Shaping a nanobody against a helical face of TsaB

A protein face built from helices poses a mixed chemical problem. Small and branched nonpolar side chains lie among threonine hydroxyls and long, positively charged groups, and a binder must fit this relief while compensating for the water it displaces. Here the face belongs to TsaB from Planctomycetia, the type 1 dimerization subunit of the tRNA (adenosine(37)-N6)-threonylcarbamoyltransferase complex, and the binder is a 122-residue nanobody. All structures and shifts in binding described here are computed, and none has been checked by experiment.

Target sequence: MIIWVRLSSPSMSSINFSNPRVCALRILAIETTERQGSIAISESGSLQYHHQLPADDRSAATLAPEIKAICAAYQWRLENIDRFAVTTGPGSFTGLRVGIVTTKTLGYALGKDVVGINTLDAIAIQSNHTGELEVVMDAQRNEVFSRRYLLEDGKPPTPLTDVSIIDDQIWAEQLPEGIKVTGPVLKKLQERLPSHVALENESNWAPRAESVALLAAIAEPIASPLELMPNYFRQSAAEEKHAQNKS

Starting nanobody: EVQLVESGGRLVRTGGSLRLSCAASGRPLYDYTVGWFRQAPGKEREVVAAIIAVLGATWHADFVKGRFTISRDNAKNTVYLQMNSLKPEDTAVYYCAASDLVGLDEDDYGYWGQGTQVTVSS

Here is the predicted structure of the unmutated complex.
Amino acid sequence: MIIWVRLSSPSMSSINFSNPRVCALRILAIETTERQGSIAISESGSLQYHHQLPADDRSAATLAPEIKAICAAYQWRLENIDRFAVTTGPGSFTGLRVGIVTTKTLGYALGKDVVGINTLDAIAIQSNHTGELEVVMDAQRNEVFSRRYLLEDGKPPTPLTDVSIIDDQIWAEQLPEGIKVTGPVLKKLQERLPSHVALENESNWAPRAESVALLAAIAEPIASPLELMPNYFRQSAAEEKHAQNKS
Amino acid sequence: EVQLVESGGRLVRTGGSLRLSCAASGRPLYDYTVGWFRQAPGKEREVVAAIIAVLGATWHADFVKGRFTISRDNAKNTVYLQMNSLKPEDTAVYYCAASDLVGLDEDDYGYWGQGTQVTVSS
Repeated sequence: MIIWVRLSSPSMSSINFSNPRVCALRILAIETTERQGSIAISESGSLQYHHQLPADDRSAATLAPEIKAICAAYQWRLENIDRFAVTTGPGSFTGLRVGIVTTKTLGYALGKDVVGINTLDAIAIQSNHTGELEVVMDAQRNEVFSRRYLLEDGKPPTPLTDVSIIDDQIWAEQLPEGIKVTGPVLKKLQERLPSHVALENESNWAPRAESVALLAAIAEPIASPLELMPNYFRQSAAEEKHAQNKS
Repeated sequence: EVQLVESGGRLVRTGGSLRLSCAASGRPLYDYTVGWFRQAPGKEREVVAAIIAVLGATWHADFVKGRFTISRDNAKNTVYLQMNSLKPEDTAVYYCAASDLVGLDEDDYGYWGQGTQVTVSS
């Protein structure tokens, strides 16, 4: 049985395993949905490295050297990684493409499992709150992606809602009394929130690759790395033009 | 901007060997994922092998595994495809391509050579 332990501190994280086979799992995780992406590795929940990536660089010229460096620092060979993991959304179109194409390719080229992780889920596990948690990300156009979770000791976060897109003012007005709120968009929205909500610690607002690695340890790998796809939770600009032309 | 020139394609007999070269100018191939693709007459272009930017991990399609090997010489800014145990089915135009991404799909590749013809006779 895998016992879930939530991340309560950026410097202290683990998954408590009762199954020895899961404890040996080597994971490389990529998080590129925000301007400051990151990579991480884990083995049995005990090895984690977090490094921020520039948002504007070409993916091969940015990600590949960092992957090489983290593997070298821990004496890992790429061939000995068991799973490659990535956030699949929500997130920026450019950021998602960079992470997903890299992860898909490494998994396919090396014949290894790949795992896609919902970005909001990765943020949710970074909270030590018990009770309801609202996770929110920028969706552009004065909107937010949001999802509500129930956080309980010893369990992974339980989604209470689907991922939704909502006007940021309407979203703020609908927040229940005393709910805990987290997410990277709080950097711009925090002063507009009702005084009755509680904010998560700022160090936990943005998704981190170490959280992606922890979720990937217990997630089901996709059937084939080639099936790894972004989830944008909204139509692209081209798809919106096509839908508008249909009236 | 990287520019690619393939060479080495020729007529060989079944069971023979051949090495293709992809020489680059403008940018170091080390920074790109480089793929070999092939297109037989009347068929869709298909990926044969790739070498991943910086990391150097290689991938080979199942239909060439054990027979073809991709490699990279950074000093010469050149990627090779060593082709052994050639079959008539390997007859195609072979293309070298480079991608700014860590990708294997044809659509991930933005830079293409002109191609070199390989013909395998029975």

Residues are numbered sequentially along each chain, not by an antibody scheme. At the start, the binder's CDR1 loop hydrogen-bonds through Tyr30 to target Lys68, while CDR2 lays Ile52, Val54, Leu55 and Trp59 against the helices. CDR3 contributes Asp100, Leu101, Val102 and Leu104, along with a salt bridge from Asp108 to target Arg97. Each round mutates the incumbent, meaning the best nanobody so far, and is judged against it.

Round 1. Ile52→Phe in CDR2 is predicted to reduce affinity. Isoleucine rests against target Thr105, whereas the phenylalanine variant cannot be placed reliably on the target. A rigid ring makes different demands on its surroundings than a branched chain, but there are no dependable contacts to explain the loss. The starting design stays.

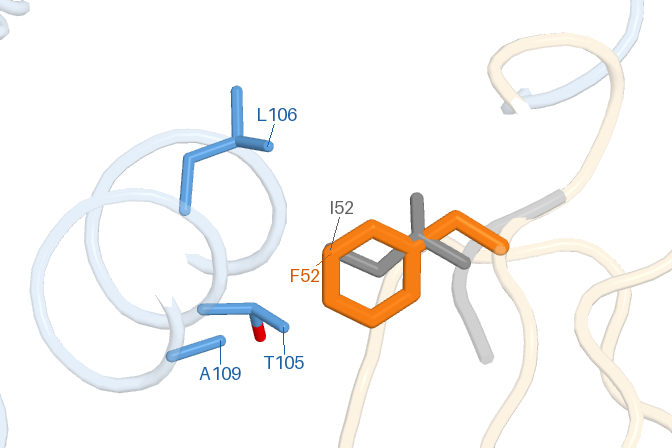
Ile52→Phe, with the old side chain in gray, the new one in orange and target Thr105, Leu106 and Ala109 in blue. Only one of the repeated predictions is pictured each time, with dashes for its possible hydrogen bonds; the text counts only contacts that most of the models share.

Round 2. In the model, Asp100→Arg in CDR3 renders the binder far less sticky toward the target. Asp100 makes a backbone-to-backbone hydrogen bond with target Ala60, and the variant has no trustworthy bound arrangement. Arginine has the same backbone groups, so its length or reversed charge is the likelier cause. The mutation is dropped.

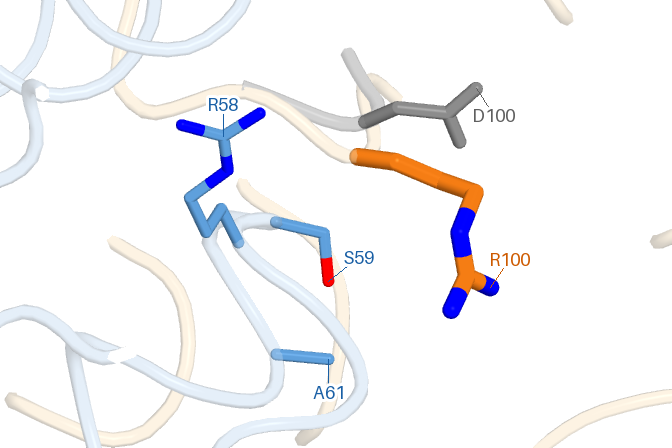
Asp100→Arg beside target Arg58, Ser59 and Ala61.

Round 3. With Ile52→Gln in CDR2 and Leu101→Ile in CDR3, predicted binding deteriorates sharply. The original residues lie against target Thr105 and Val101 respectively, and the double mutant yields no convincing complex. One change adds polarity and the other moves a branch closer to the backbone. Either could be responsible, and neither is kept.

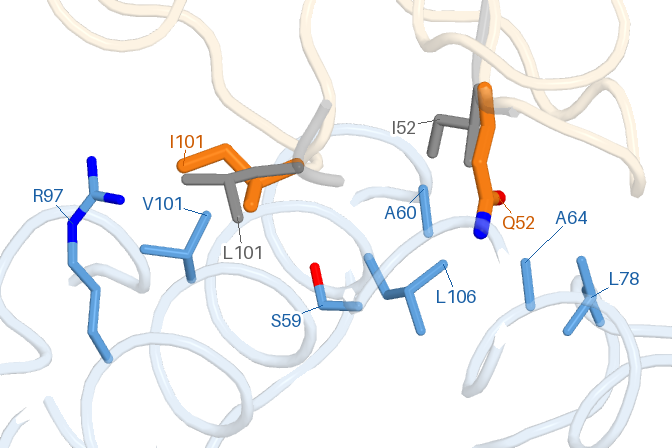
Ile52→Gln and Leu101→Ile laid onto the earlier design's pose, with target Ser59, Ala60, Ala64, Leu78, Arg97, Val101 and Leu106.

Round 4. The model estimates that Ala57→Val in CDR2 boosts binding. Alanine only grazes target Leu78 and Leu110, while valine settles against Leu110, plausibly because its extra methyl groups bridge a nonpolar gap. Elsewhere, binder Leu101 gains contact with target Arg97 and Val98. This variant becomes the incumbent.

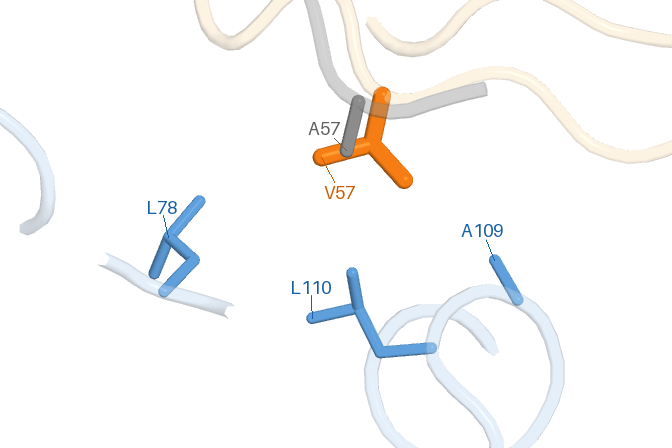
Ala57→Val with target Leu78, Ala109 and Leu110.

Round 5. Against the incumbent, Leu104→Gln in CDR3 is predicted to make a much poorer binder. Leucine nestles against target Thr105 and Tyr108, and with glutamine the binding geometry becomes uncertain. An amide needs hydrogen-bond partners, so it probably substitutes badly for hydrocarbon beside a threonine methyl and an aromatic ring. Leu104 stays.

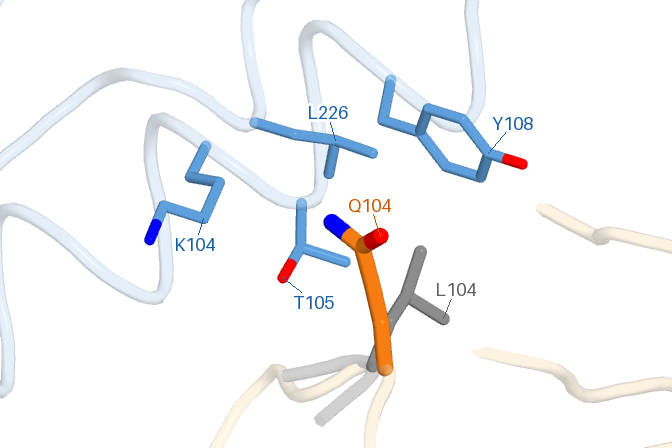
Leu104→Gln with target Lys104, Thr105, Tyr108 and Leu226.

Round 6. Tyr30→Pro in CDR1 and Gly56→Asp in CDR2 together enhance computed affinity. The tyrosine's hydrogen bond to target Lys68 disappears, and neither Pro30 nor either residue at position 56 touches the target consistently. The contacts therefore do not explain the gain. Both changes restrict backbone freedom, which might steady the loops, but neither can be credited alone. Both are carried forward.

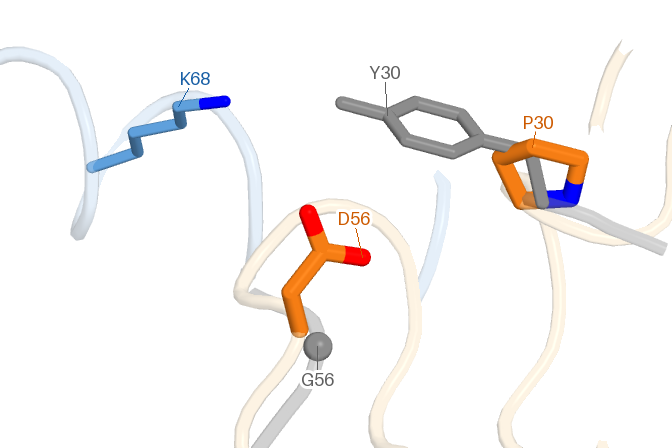
Tyr30→Pro and Gly56→Asp with target Lys68.

Round 7. Ile52→Phe, now made on the current incumbent, renders the modelled binder stickier. The ring keeps the contact with target Thr105 and extends to Ala109, although binder Asp31 loses contact with target Ala61. The same mutation fared worse in round 1, before Val57, Pro30 and Asp56 were present. This suggests that the ring's extra reach helps only when the surrounding loops accommodate it. Phe52 joins the incumbent.

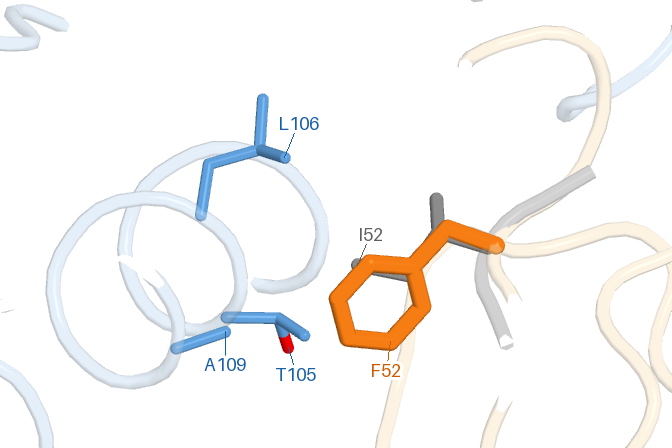
Ile52→Phe with target Thr105, Leu106 and Ala109.

Round 8. With Asp108→Ile in CDR3, predicted binding deteriorates. The salt bridge to target Arg97 gives way to a glancing touch, since isoleucine has no charge to pair with it. Binder Leu101 also loses target Val101, and binder Leu104 loses target Thr105, suggesting that the charge pair helps position the loop. Asp108 is retained.

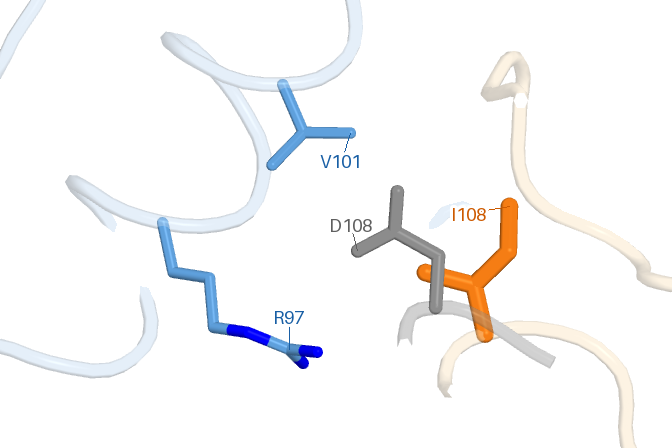
Asp108→Ile with target Arg97 and Val101.

Round 9. The model estimates that Leu104→Tyr greatly diminishes binding. Where leucine fits against target Thr105 and Tyr108, tyrosine leaves the complex without a reliable structure. Taken with the glutamine result, this suggests a site suited to a nonpolar side chain of moderate size. The incumbent stands.

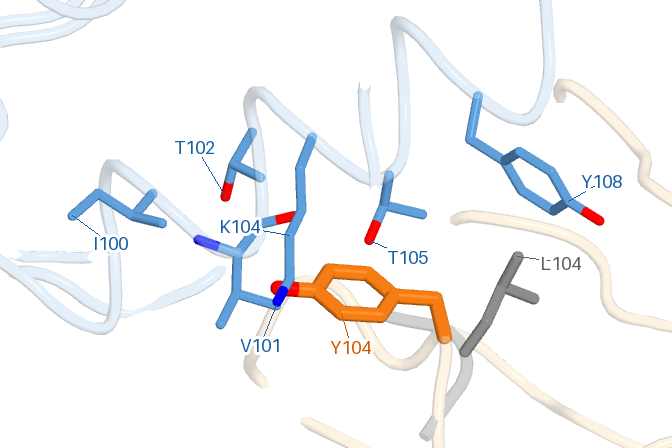
Leu104→Tyr laid onto the earlier design's pose, with target Ile100, Val101, Thr102, Lys104, Thr105 and Tyr108.

Round 10. Gly103→Thr in CDR3 is predicted to make a better binder than the incumbent. Glycine and threonine alike merely brush target Val101 and Thr105, so the contacts offer no explanation. Threonine may stiffen the backbone between binder Val102 and Leu104, lowering the cost of holding them in place. Thr103 is carried forward.

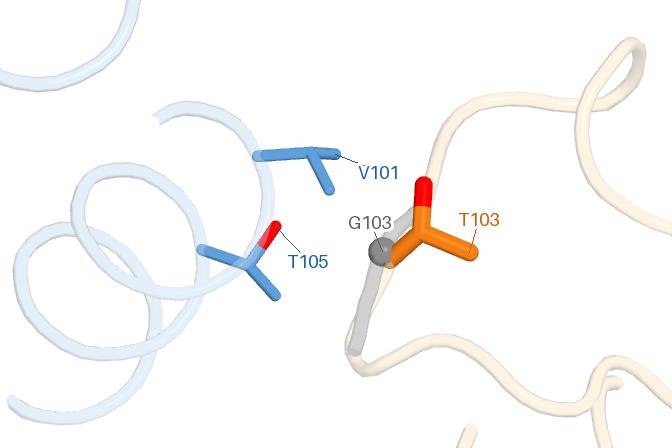
Gly103→Thr with target Val101 and Thr105.

Round 11. Leu55→Phe in CDR2 and Val102→Leu in CDR3 together reduce computed affinity. In the incumbent, Leu55 sits among target Ala64, Ile67, Lys68, Leu78 and Leu106, and phenylalanine keeps all but Leu106. Binder Val102 lies against target Thr102, Thr105 and Leu106, whereas leucine lies against Ala60, Ala64 and Thr102, preserving the backbone hydrogen bond to Thr105. Both larger residues thus lose target Leu106, which may matter, though their effects cannot be separated. Neither is kept.

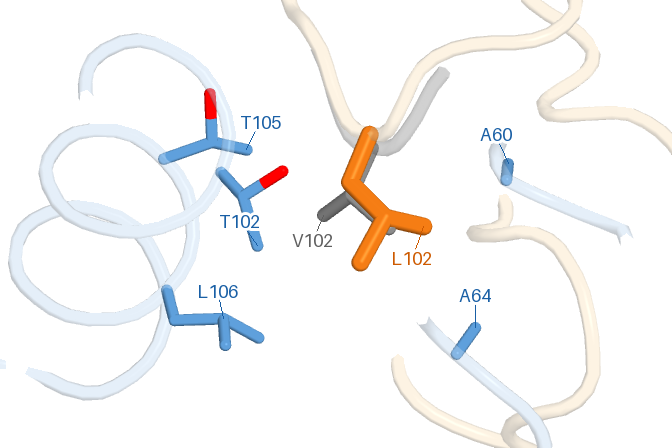
Val102→Leu with target Ala60, Ala64, Thr102, Thr105 and Leu106.

Round 12. In the model, Ala53→Val in CDR2 leaves the binder about as sticky as before. Alanine only skims target Ala64, and valine makes no lasting contact, so this side chain seems to contribute little either way. The incumbent keeps Ala53.

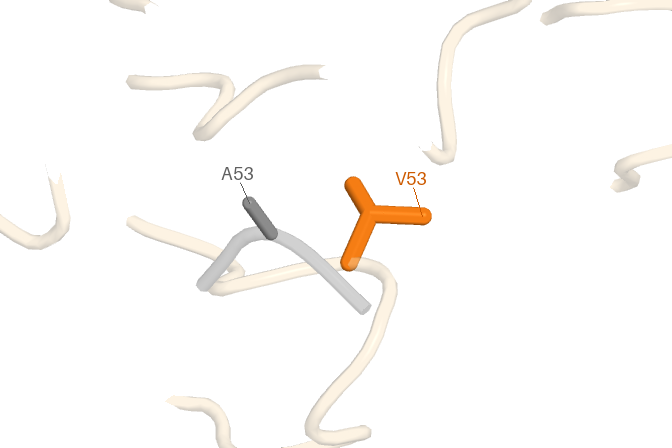
Ala53→Val, with no target residue close enough to be drawn.

Round 13. With Val57→Glu, predicted binding remains essentially unchanged. Valine's contact with target Leu110 is exchanged for one with Leu78, and the new carboxylate sits near the like charge of target Glu79. Glutamate's methylene groups may supply enough nonpolar contact to offset the loss and any repulsion. Val57 stays.

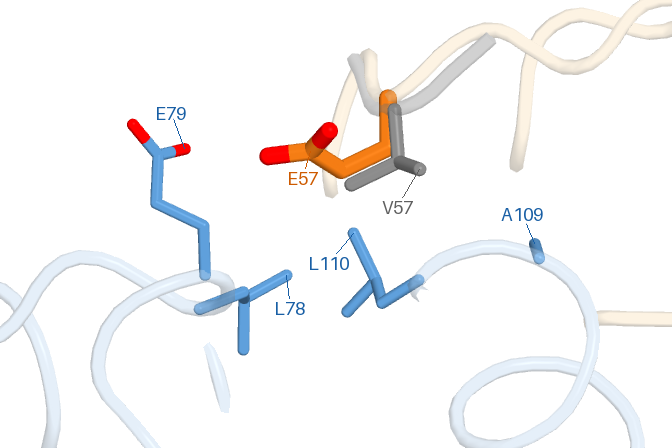
Val57→Glu with target Leu78, Glu79, Ala109 and Leu110.

Round 14. The model estimates that Leu55→Tyr severely diminishes binding. Tyrosine hydrogen-bonds to the backbone of target Lys68 and Ala72 and leans on Lys68, Cys71 and Leu78, but gives up leucine's contacts with Ala64, Ile67 and Leu106. Nearby, binder Ala53 gains a backbone hydrogen bond to target Lys68, and binder Val54 trades target Pro65 for Leu78. New hydrogen bonds largely replace bonds to water, and here they apparently cannot repay the lost nonpolar fit. Leu55 is retained.

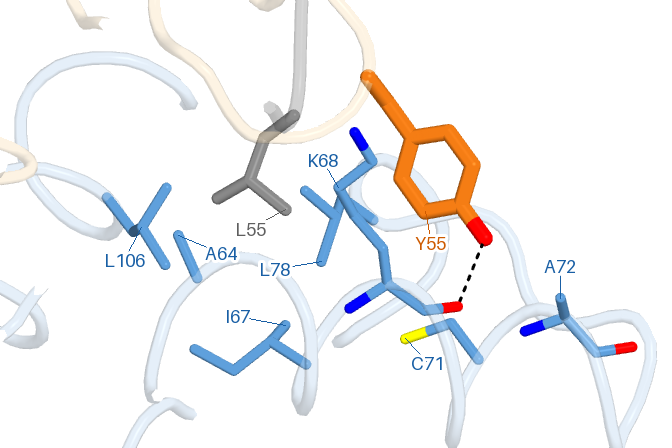
Leu55→Tyr with target Ala64, Ile67, Lys68, Cys71, Ala72, Leu78 and Leu106.

Round 15. Against the incumbent, Leu55→Asp is predicted to make a poorer binder. Leucine's broad contact shrinks to a faint touch on target Lys68. Binder Val54 and Val57 both pick up target Leu78, while Val54 loses target Pro65 and Lys68. Despite the nearby lysine, a short, charged side chain seems ill suited to this mostly hydrocarbon patch. The mutation is dropped.

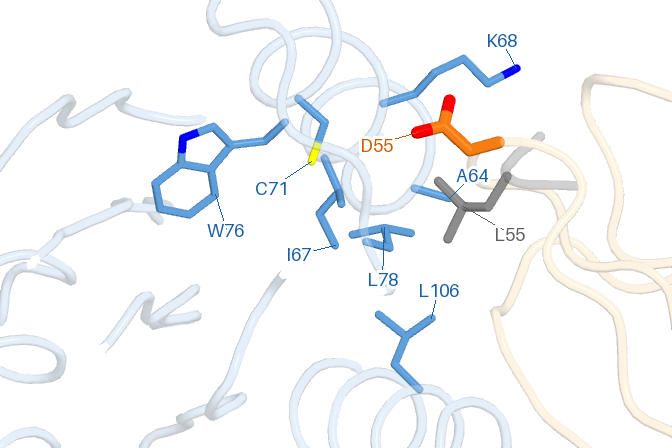
Leu55→Asp with target Ala64, Ile67, Lys68, Cys71, Trp76, Leu78 and Leu106.

Round 16. Asp100→Tyr and Leu104→Gly, both in CDR3, greatly reduce computed affinity. Asp100 by now only grazes target Ala60 and Ala61, and tyrosine makes firmer contact with Ala61. Glycine, however, loses target Tyr108 and scarcely reaches Thr105. Removal of the leucine is a plausible cause given rounds 5 and 9, but this pair does not isolate it. The incumbent stands.

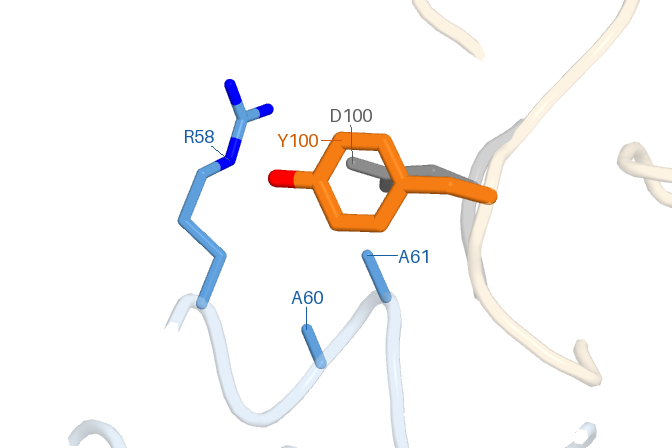
Asp100→Tyr with target Arg58, Ala60 and Ala61.

Round 17. Phe52→Asn in CDR2 and Val102→Lys in CDR3 render the modelled binder far less sticky. Phe52 covers target Thr105 and Ala109, and Val102 meets target Thr102, Thr105 and Leu106, but the variant has no dependable placement. Burying an amide or a charge here is probably costly, though the share of each is unknown. Neither is kept.

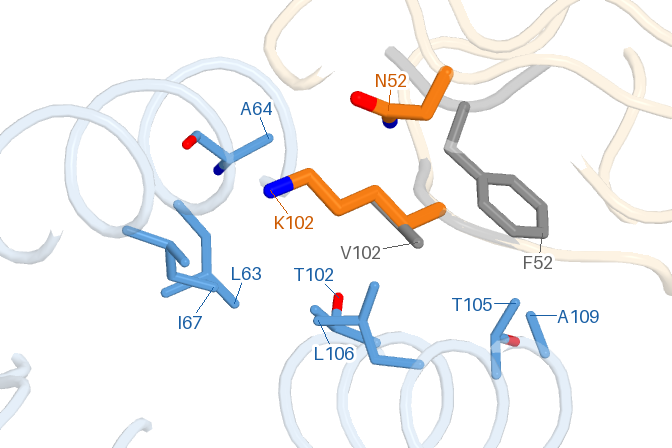
Phe52→Asn and Val102→Lys laid onto the earlier design's pose, with target Leu63, Ala64, Ile67, Thr102, Thr105, Leu106 and Ala109.

The best design in the series is the incumbent from round 10, carrying Tyr30→Pro, Ile52→Phe, Gly56→Asp, Ala57→Val and Gly103→Thr. It is predicted to bind far better than the start, and its interface is modelled with confidence.

Final nanobody: EVQLVESGGRLVRTGGSLRLSCAASGRPLPDYTVGWFRQAPGKEREVVAAIFAVLDVTWHADFVKGRFTISRDNAKNTVYLQMNSLKPEDTAVYYCAASDLVTLDEDDYGYWGQGTQVTVSS

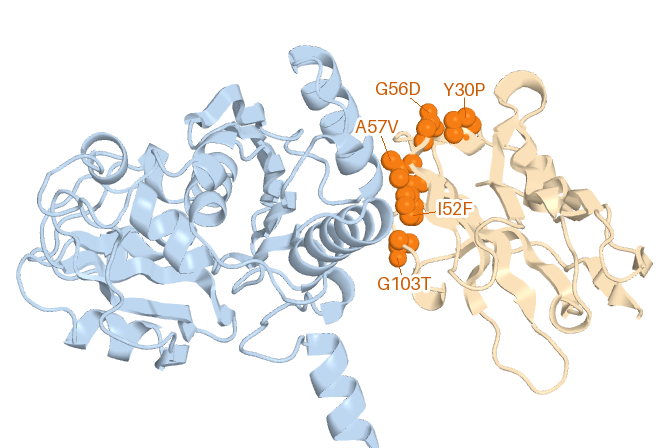
The whole final complex, with the target in pale blue, the binder in pale orange and the side chains that differ from the start as orange spheres.

The predictions favor a closely fitted nonpolar surface built from CDR2 and CDR3. Leucine is preferred at binder position 55, reaching target Ile67, Leu78 and Leu106, and at position 104, against target Thr105 and Tyr108. Binder Val102 combines compact packing with a backbone hydrogen bond to target Thr105, and Phe52 covers target Thr105 and Ala109 when the surrounding loops suit it. Position 57 does better with valine than alanine and tolerates glutamate. Binder Val54, Trp59 and Leu101 complete the surface, though none is varied alone, and an acidic residue at 108 is favored opposite target Arg97.

The predictions also favor Thr103 and the pairing of Pro30 with Asp56, binder residues that may act through loop shape. They argue against tyrosine or aspartate at 55, glutamine or tyrosine at 104, arginine at 100, polar replacements at 52 and 102 together, and giving up the salt bridge. On this face, added bulk or hydrogen bonding is not expected to help if it displaces the nonpolar contacts already in place.